# Editing a nanobody against an S4-domain protein from Methanopyrus

The target was a predicted RNA-binding protein from Methanopyrus that contains an S4 domain, and the sequence used may cover just one domain. Its binding site spanned a helical patch, an exposed strand edge and the adjoining loops.

Target sequence: MTVGRRLDAFLRDVGLAESRREAKRLVESGRVRVNGKLVRKPWWLVSPGDEIEVDGVTVRVEDNGGERRVSRIEGARSE

Starting nanobody (VHH) sequence: QVQLQESGGGLVQPGGSLRLSCAASGTIGSDRPLGWYRQAPGKERELVASILGGSLRAYAESVEGRFTISRDNVKNTLYLQMNSLKPEDTAMYYCRDKDPKSWGQGTQVTVSS

Predicted complex (target, then binder):
């Protein structure tokens, strides 16, 4: 649901493709990698933590609000 | 129609910090993609960081962990916090509202010893 944005929409939205149509072409032609693997499905869902590479440009996708390190006061961090 | 004005650039030593601001002349919806881009002399303009609607942000690998993009929807302002600056971060920095495809005037960041 809130999970992901289609890869083609993501590429257009961050400016790595000029339009949704061009983003789709980039993906289908094998010029896009997600987490090191080629992805040819424009509808692939981008998730927080993904690394997306297009023509040598790599971006990291982050969740804007989900991450308080569980290490906030105590909890799971072990140091 | 919405105009964008960058500010906050300057001259800093390596390892220093700067905070760039991008003020919009009109209301920008919280779901609209906004981003920072930069262009160094002799190079093409490149993505630095983008804030997408709601929950997602994207950072170029070269700035990950050092730069943070944020948005203040009350002030209609996009920020780029730049820490641990390096000489290769030297560039003119621009902010962009993706839908109008307009560029701001830019603000110069120079990192030099």
């Amino acid at each position: 649901m809130t999970v992901g944005r289609r890869l083609d929409a993501f590429l257009r939205d961050v400016g790595l493709a000029e339009s949704r149509r061009e983003a789709k072409r980039l993906v289908e032609s094998g010029r896009v990698r997600v987490n090191g693997k080629l992805v040819r499905k424009p509808w692939w869902l981008v998730s927080p933590g993904d690394e997306i590479e297009v023509d040598g440009v790599t971006v990291r996708v982050e969740d804007n609000g989900g991450e308080r390190r569980v290490s906030r006061i105590e909890g799971a961090r072990s140091e | 129609q919405v105009q964008l004005q960058e500010s906050g650039g300057g001259l800093v030593q390596p390892g220093g910090s700067l905070r760039l601001s991008c003020a919009a002349s009109g209301t920008i919806g919280s779901d609209r993609p906004l981003g920072w881009y930069r262009q160094a002399p002799g190079k093409e303009r490149e993505l630095v960081a983008s804030i997408l609607g709601g929950s997602l942000r994207a950072y170029a690998e070269s700035v990950e962990g050092r730069f943070t993009i944020s948005r203040d929807n009350v002030k209609n302002t996009l920020y780029l916090q730049m820490n641990s600056l390096k000489p290769e971060d030297t560039a003119m920095y621009y902010c962009r509202d993706k839908d109008p495809k307009s560029w701001g005037q830019g603000t110069q960041v120079t990192v030099s010893s």

Residues are numbered sequentially along each chain, not by an antibody convention. All structures and binding outcomes here were computed, and none was tested by experiment.

In the starting model, binder L47, S50, L52 and A58 covered a hydrophobic patch formed by target F10, V14 and L16. Binder S55, R57, Y59 and E61 paired backbone to backbone with target N64, E62, R60 and T58, much as neighbouring strands do in a sheet. Each variant was made from and compared with the best design so far, called the reference.

1. G to D at position 53 and G to E at position 54, both in CDR2, made the modelled interaction stronger. Binder G53 had only grazed target R5, whereas D53 formed a salt bridge with it. Position 54 lost its backbone hydrogen bond to target N64 and found no lasting partner. The new charge pair was a plausible source of the gain, although neither edit was tried alone. Both were carried forward.

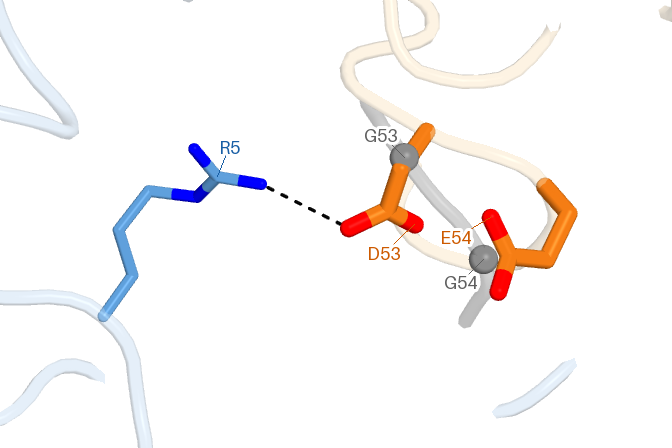
G to D at position 53 and G to E at position 54 with target R5, showing old side chains in gray, new ones in orange and target residues in blue. In every panel, a dashed line is a polar contact in that particular model; a bond that most other predictions lack is treated as absent in the text.

2. With L to Y at position 56, in CDR2, the nanobody was less likely to bind, by the model. The leucine had rested against target V61, but the tyrosine variant could not be placed reliably on the target. A larger, stiffer side chain may have fitted poorly there, and L56 stayed.

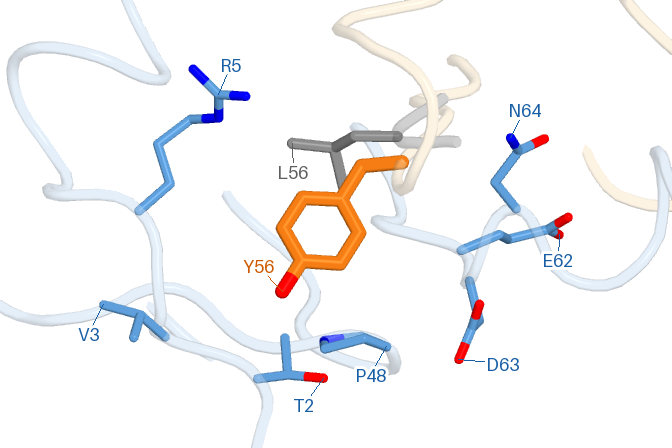
L to Y at position 56, with target residues including R5, P48 and E62.

3. A to M at position 58, also in CDR2, weakened the modelled interaction greatly. The alanine had touched target F10, between two binder residues that paired with the target's backbone. No dependable arrangement emerged with methionine, suggesting that there was little room beyond a methyl group. The edit was dropped.

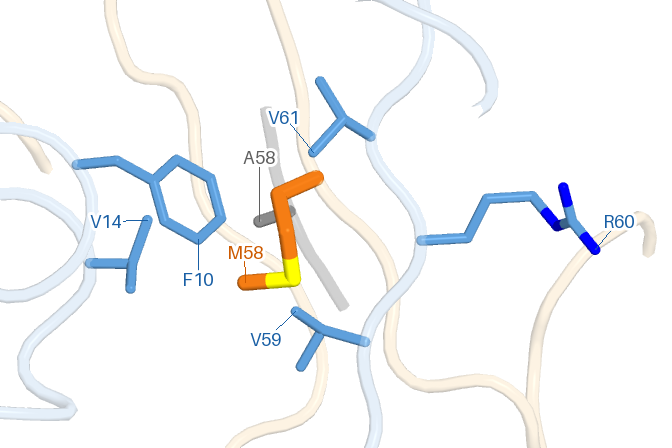
A to M at position 58, with target F10, V14 and V59 to V61.

4. P to A at position 33, in CDR1, with L to I at position 52, in CDR2, left the modelled interaction about as strong as before. Binder A33 still met target D13, and I52 kept the leucine's contacts with target R5, F10, D13 and V14. The nanobody shifted, and its Y37 replaced its S50 in hydrogen bonding to the backbone of target V14. These modest changes in shape seemed tolerated, but the reference was retained.

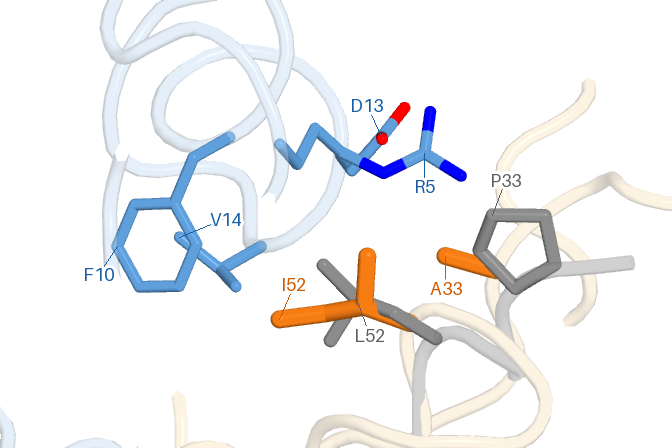
P to A at position 33 and L to I at position 52 near target R5, F10, D13 and V14, with the old binder laid onto the new pose.

5. After K to Q at position 98, in CDR3, the model rated the nanobody more likely to bind. The lysine had held a positive charge close to target R12. Neutral glutamine instead lay against target D13 and hydrogen bonded to the backbone of V14. Elsewhere, binder D99 gained a salt bridge to target R12, binder Y37 bonded to the backbone of target G15, and binder K101 reached target E18. Relief of repulsion probably let the loop settle, and this variant became the reference.

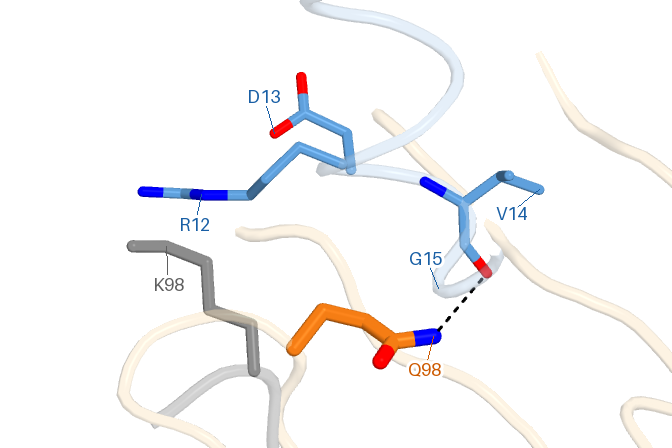
K to Q at position 98, with target R12, D13, V14 and G15.

6. R to Y at position 57, in CDR2, and K to T at position 101, in CDR3, gave a much weaker modelled interaction. Binder R57 had paired with the backbone of target E62 and touched N64, while binder K101 had lain against target E18, near R12. Both edits removed a positive charge beside an acidic residue, which may have mattered, but the variant's placement was too uncertain to tell. Neither was kept.

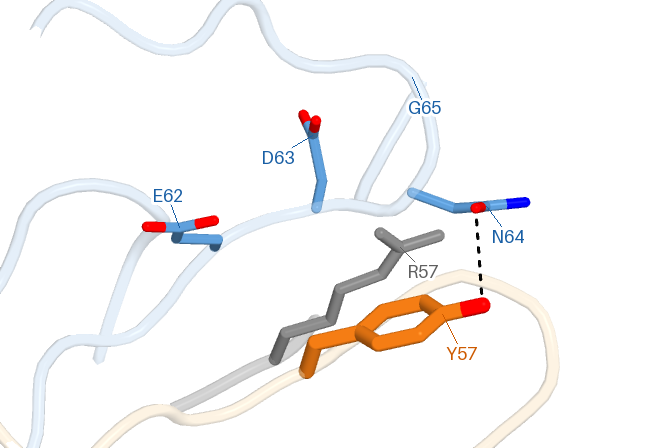
R to Y at position 57, with target E62, D63, N64 and G65.

7. L to R at position 52, together with R to Y at position 96 in CDR3, made binding far less likely, by the model. The first put a charge where leucine had covered target F10 and V14, and the second removed a salt bridge to target E18. Either could have been costly, and no trustworthy complex emerged to show the new contacts. The reference stood.

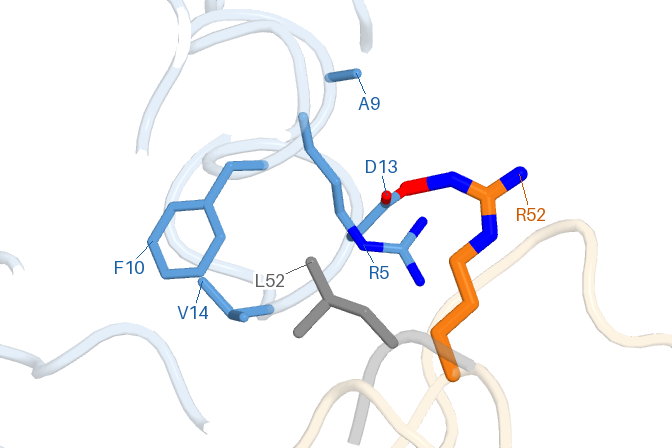
L to R at position 52, with target R5, A9, F10, D13 and V14.

8. D to Q at position 99, in CDR3, left the predicted likelihood of binding essentially unchanged. The aspartate's salt bridge to target R12 disappeared, and glutamine made no persistent contact. That bridge may have been worth little, as is common for charge pairs exposed to water, or a new backbone hydrogen bond from binder L52 to target R5 may have compensated. D99 was retained.

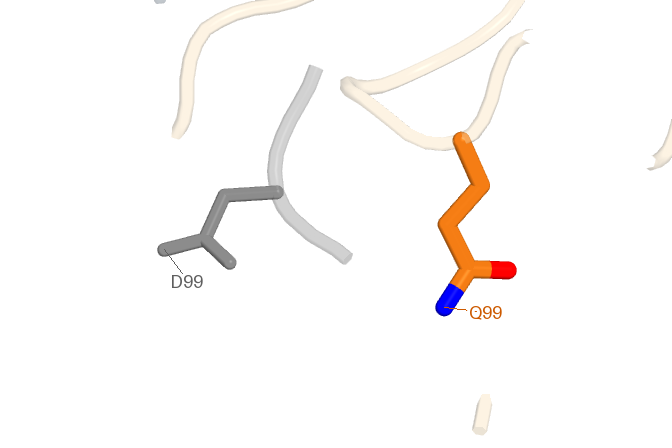
D to Q at position 99, with the old binder laid onto the new pose and no target residue near enough to draw.

9. R to F at position 57 and Y to H at position 59, both in CDR2, weakened the modelled interaction. Backbone pairing with target E62 and R60 survived. Binder F57 lay against target E62 and D63 instead of N64, and binder H59 hydrogen bonded to target E62, which the tyrosine had leaned on. The contacts did not clearly explain the loss, though removing a positive charge beside acidic residues may have contributed. Both edits were discarded.

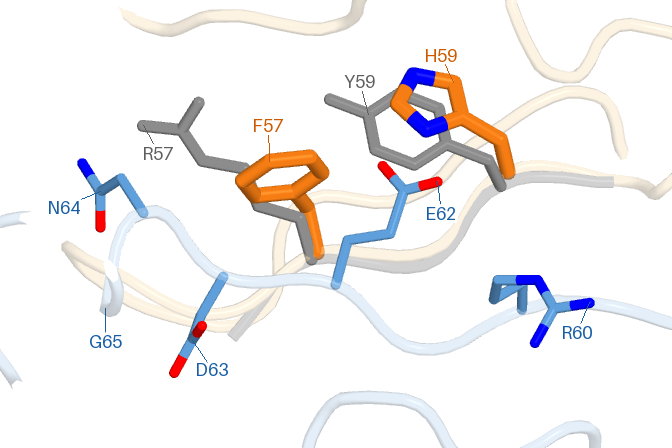
R to F at position 57 and Y to H at position 59, with target residues including R60, E62 and D63.

10. A variant with L to F at position 52 and S to G at position 55, in CDR2, was far less likely to bind, by the model. Binder F52 touched the same target residues as leucine, and G55 kept the backbone bond to target N64, although binder L56 lost target P48 and binder Q98 lost target D13. Such small changes hardly accounted for the drop. Crowding by the ring or added flexibility from glycine was possible, and neither edit went forward.

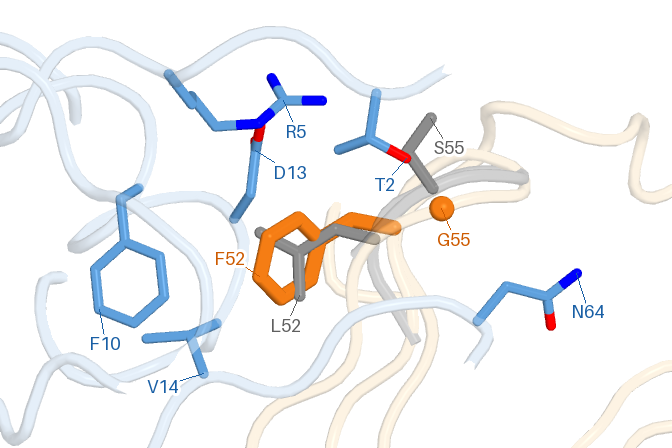
L to F at position 52 and S to G at position 55, with target residues including F10, V14 and N64.

11. When S to Y at position 50, in CDR2, was combined with L to F at position 56, the modelled interaction got weaker. The serine's hydrogen bond to the backbone of target V14 gave way to one from tyrosine to target D13, and both new rings reached target F10. The nanobody shifted, its L52 losing target F10 and D13 and its L47 losing target L16. The rings seemed to displace existing packing, and the reference was kept.

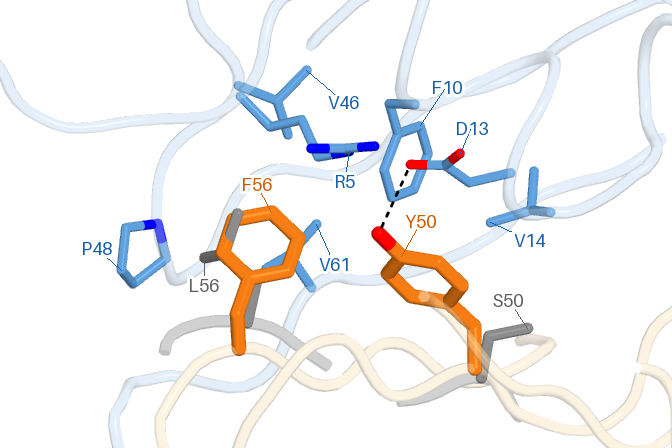
S to Y at position 50 and L to F at position 56, with target residues including F10, D13, V14 and V61.

12. L to K at position 56 made the nanobody much less likely to bind, by the model. Leucine had sat against the nonpolar target residues P48 and V61, while the lysine variant had no well-defined position on the target. A charge was probably unwelcome on that surface, so the edit's cost made chemical sense. It was not kept.

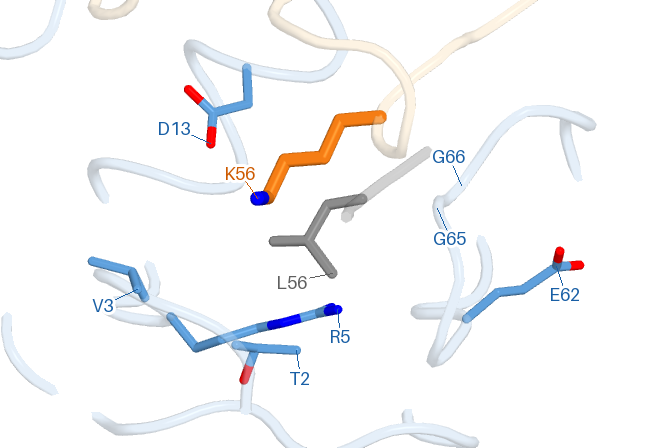
L to K at position 56, with target residues including V3, R5 and E62.

13. With P to K at position 33, the modelled interaction became weaker. Lysine preserved the proline's contact with target D13 but brought a positive charge close to target R5. That repulsion, perhaps with the loss of proline's rigidity, apparently outweighed a new hydrogen bond from binder K101 to the backbone of target E18. P33 stayed.

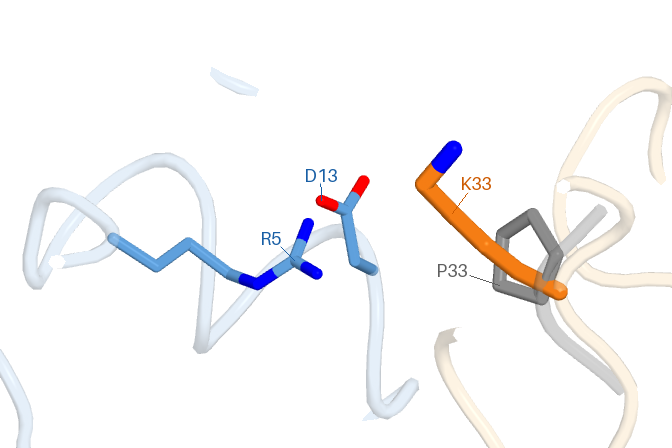
P to K at position 33, with target R5 and D13.

14. S to R at position 55 and L to D at position 56 sharply lowered the predicted likelihood of binding. Binder S55 had paired with the backbone of target N64, and binder L56 had met target P48 and V61. The variant could not be positioned with confidence. The result fitted a need for a nonpolar residue at 56, although the arginine may have shared the blame. Both edits were set aside.

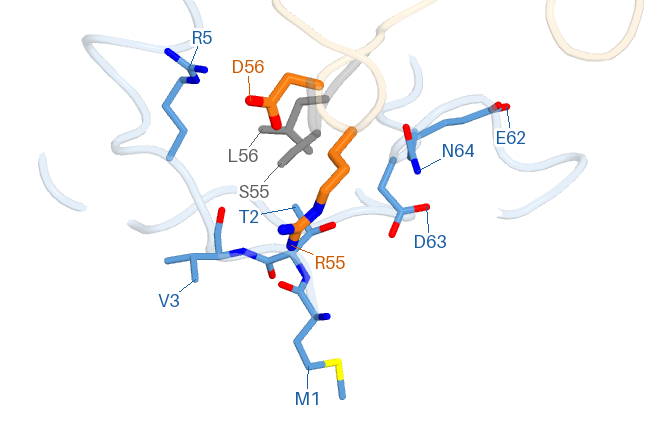
S to R at position 55 and L to D at position 56, laid onto the earlier design's pose near target residues including R5, E62 and N64.

15. L to F at position 56, this time alone, weakened the modelled interaction. The ring kept the contacts with target P48 and V61 and added T2, G4 and R5, while binder R57 gained a hydrogen bond to target N64. Touching more of the target was therefore not enough. As with tyrosine, a flat ring seemed to suit this spot less than branched leucine, which remained.

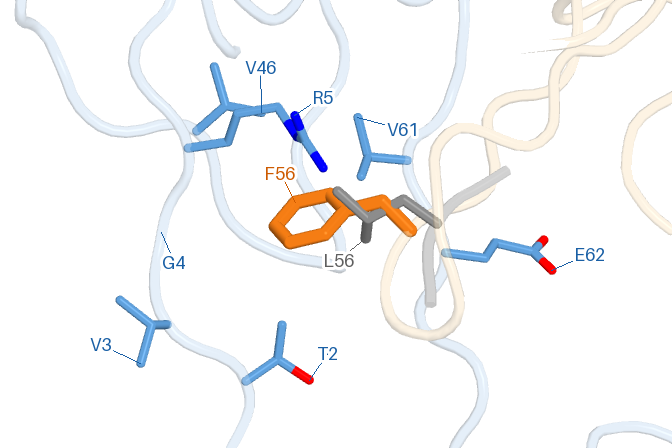
L to F at position 56, with target residues including T2, G4, R5 and V61.

16. P to E at position 33 and Y to L at position 59 left the nanobody far less likely to bind, by the model. Proline had touched target D13, and tyrosine had lain against target E62 while pairing with the backbone of R60. Without a reliable structure, repulsion between the new glutamate and target D13, or loss of the aromatic contact, remained conjecture. The reference was unchanged.

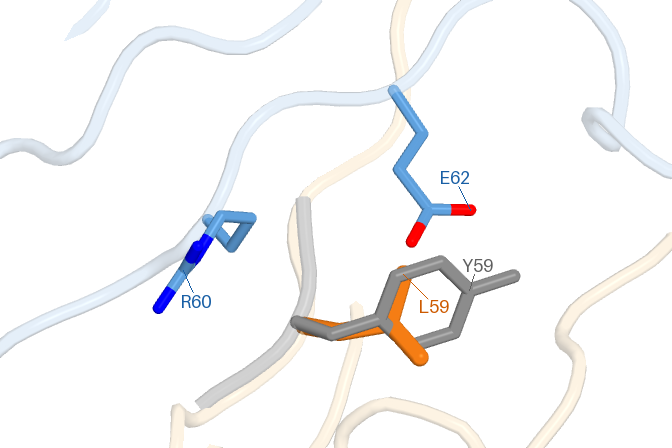
Y to L at position 59, laid onto the earlier design's pose beside target R60 and E62.

17. S to A at position 55, with P to Y at position 100 in CDR3, made the modelled interaction much stronger. Binder A55 gave up the backbone bond to target N64 and only brushed E62 and N64, while position 100 had no stable target contact before or after. Nearby, binder R57 gained packing and a salt bridge with target E62, binder L56 moved from target P48 to R5, and binder E64 no longer sat close to the like-charged target E62. The benefit thus appeared indirect and could not be assigned to either edit. Both were kept.

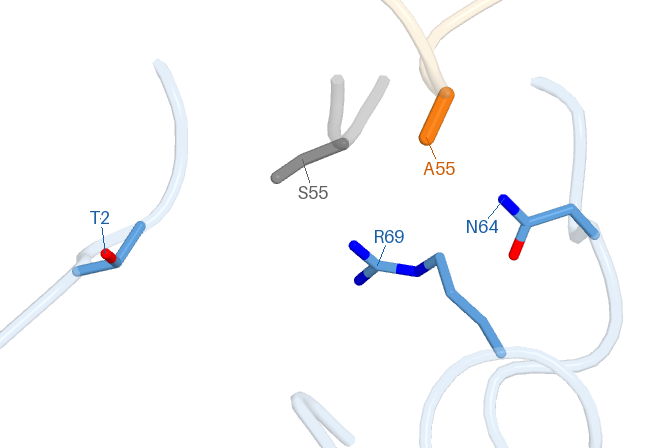
S to A at position 55, with target T2, N64 and R69.

Variant 17 was the best design overall and, by the model, far more likely to bind than the start. It carried G to D at position 53, G to E at position 54, S to A at position 55, K to Q at position 98 and P to Y at position 100.

Final sequence: QVQLQESGGGLVQPGGSLRLSCAASGTIGSDRPLGWYRQAPGKERELVASILDEALRAYAESVEGRFTISRDNVKNTLYLQMNSLKPEDTAMYYCRDQDYKSWGQGTQVTVSS

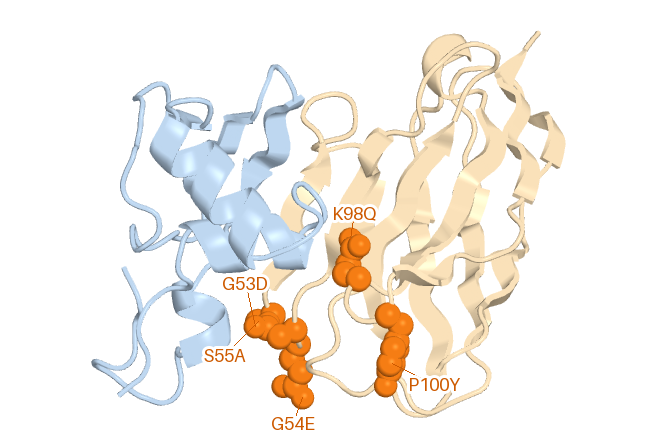
The final complex, with the target in pale blue, the binder in pale orange and side chains that differ from the start as orange spheres.

The predictions favored a binder that covered target F10, V14 and L16 with modestly sized side chains: L47, a hydrogen-bonding S50, leucine or isoleucine at 52, and a small A58. At binder position 56, leucine beat every replacement tried. Along the target's strand edge, binder R57, Y59 and E61 supplied backbone pairing, with a positive side chain at 57 and tyrosine at 59 preferred, although those two were only edited in pairs.

Around this core, the favored design matched binder D53 with target R5, binder R57 with target E62, binder E64 with target R60 and binder R96 with target E18. It had a neutral, polar residue at 98, while the salt bridge from 99 appeared dispensable. A55 and Y100 were supported only together. The predictions argued against lysine at 33 or 98 near the target's arginines, rings or charges at 56, and extra bulk at 58. On the less certain evidence of paired edits, they also disfavored rings at 50 or 52 and a positive charge at 52.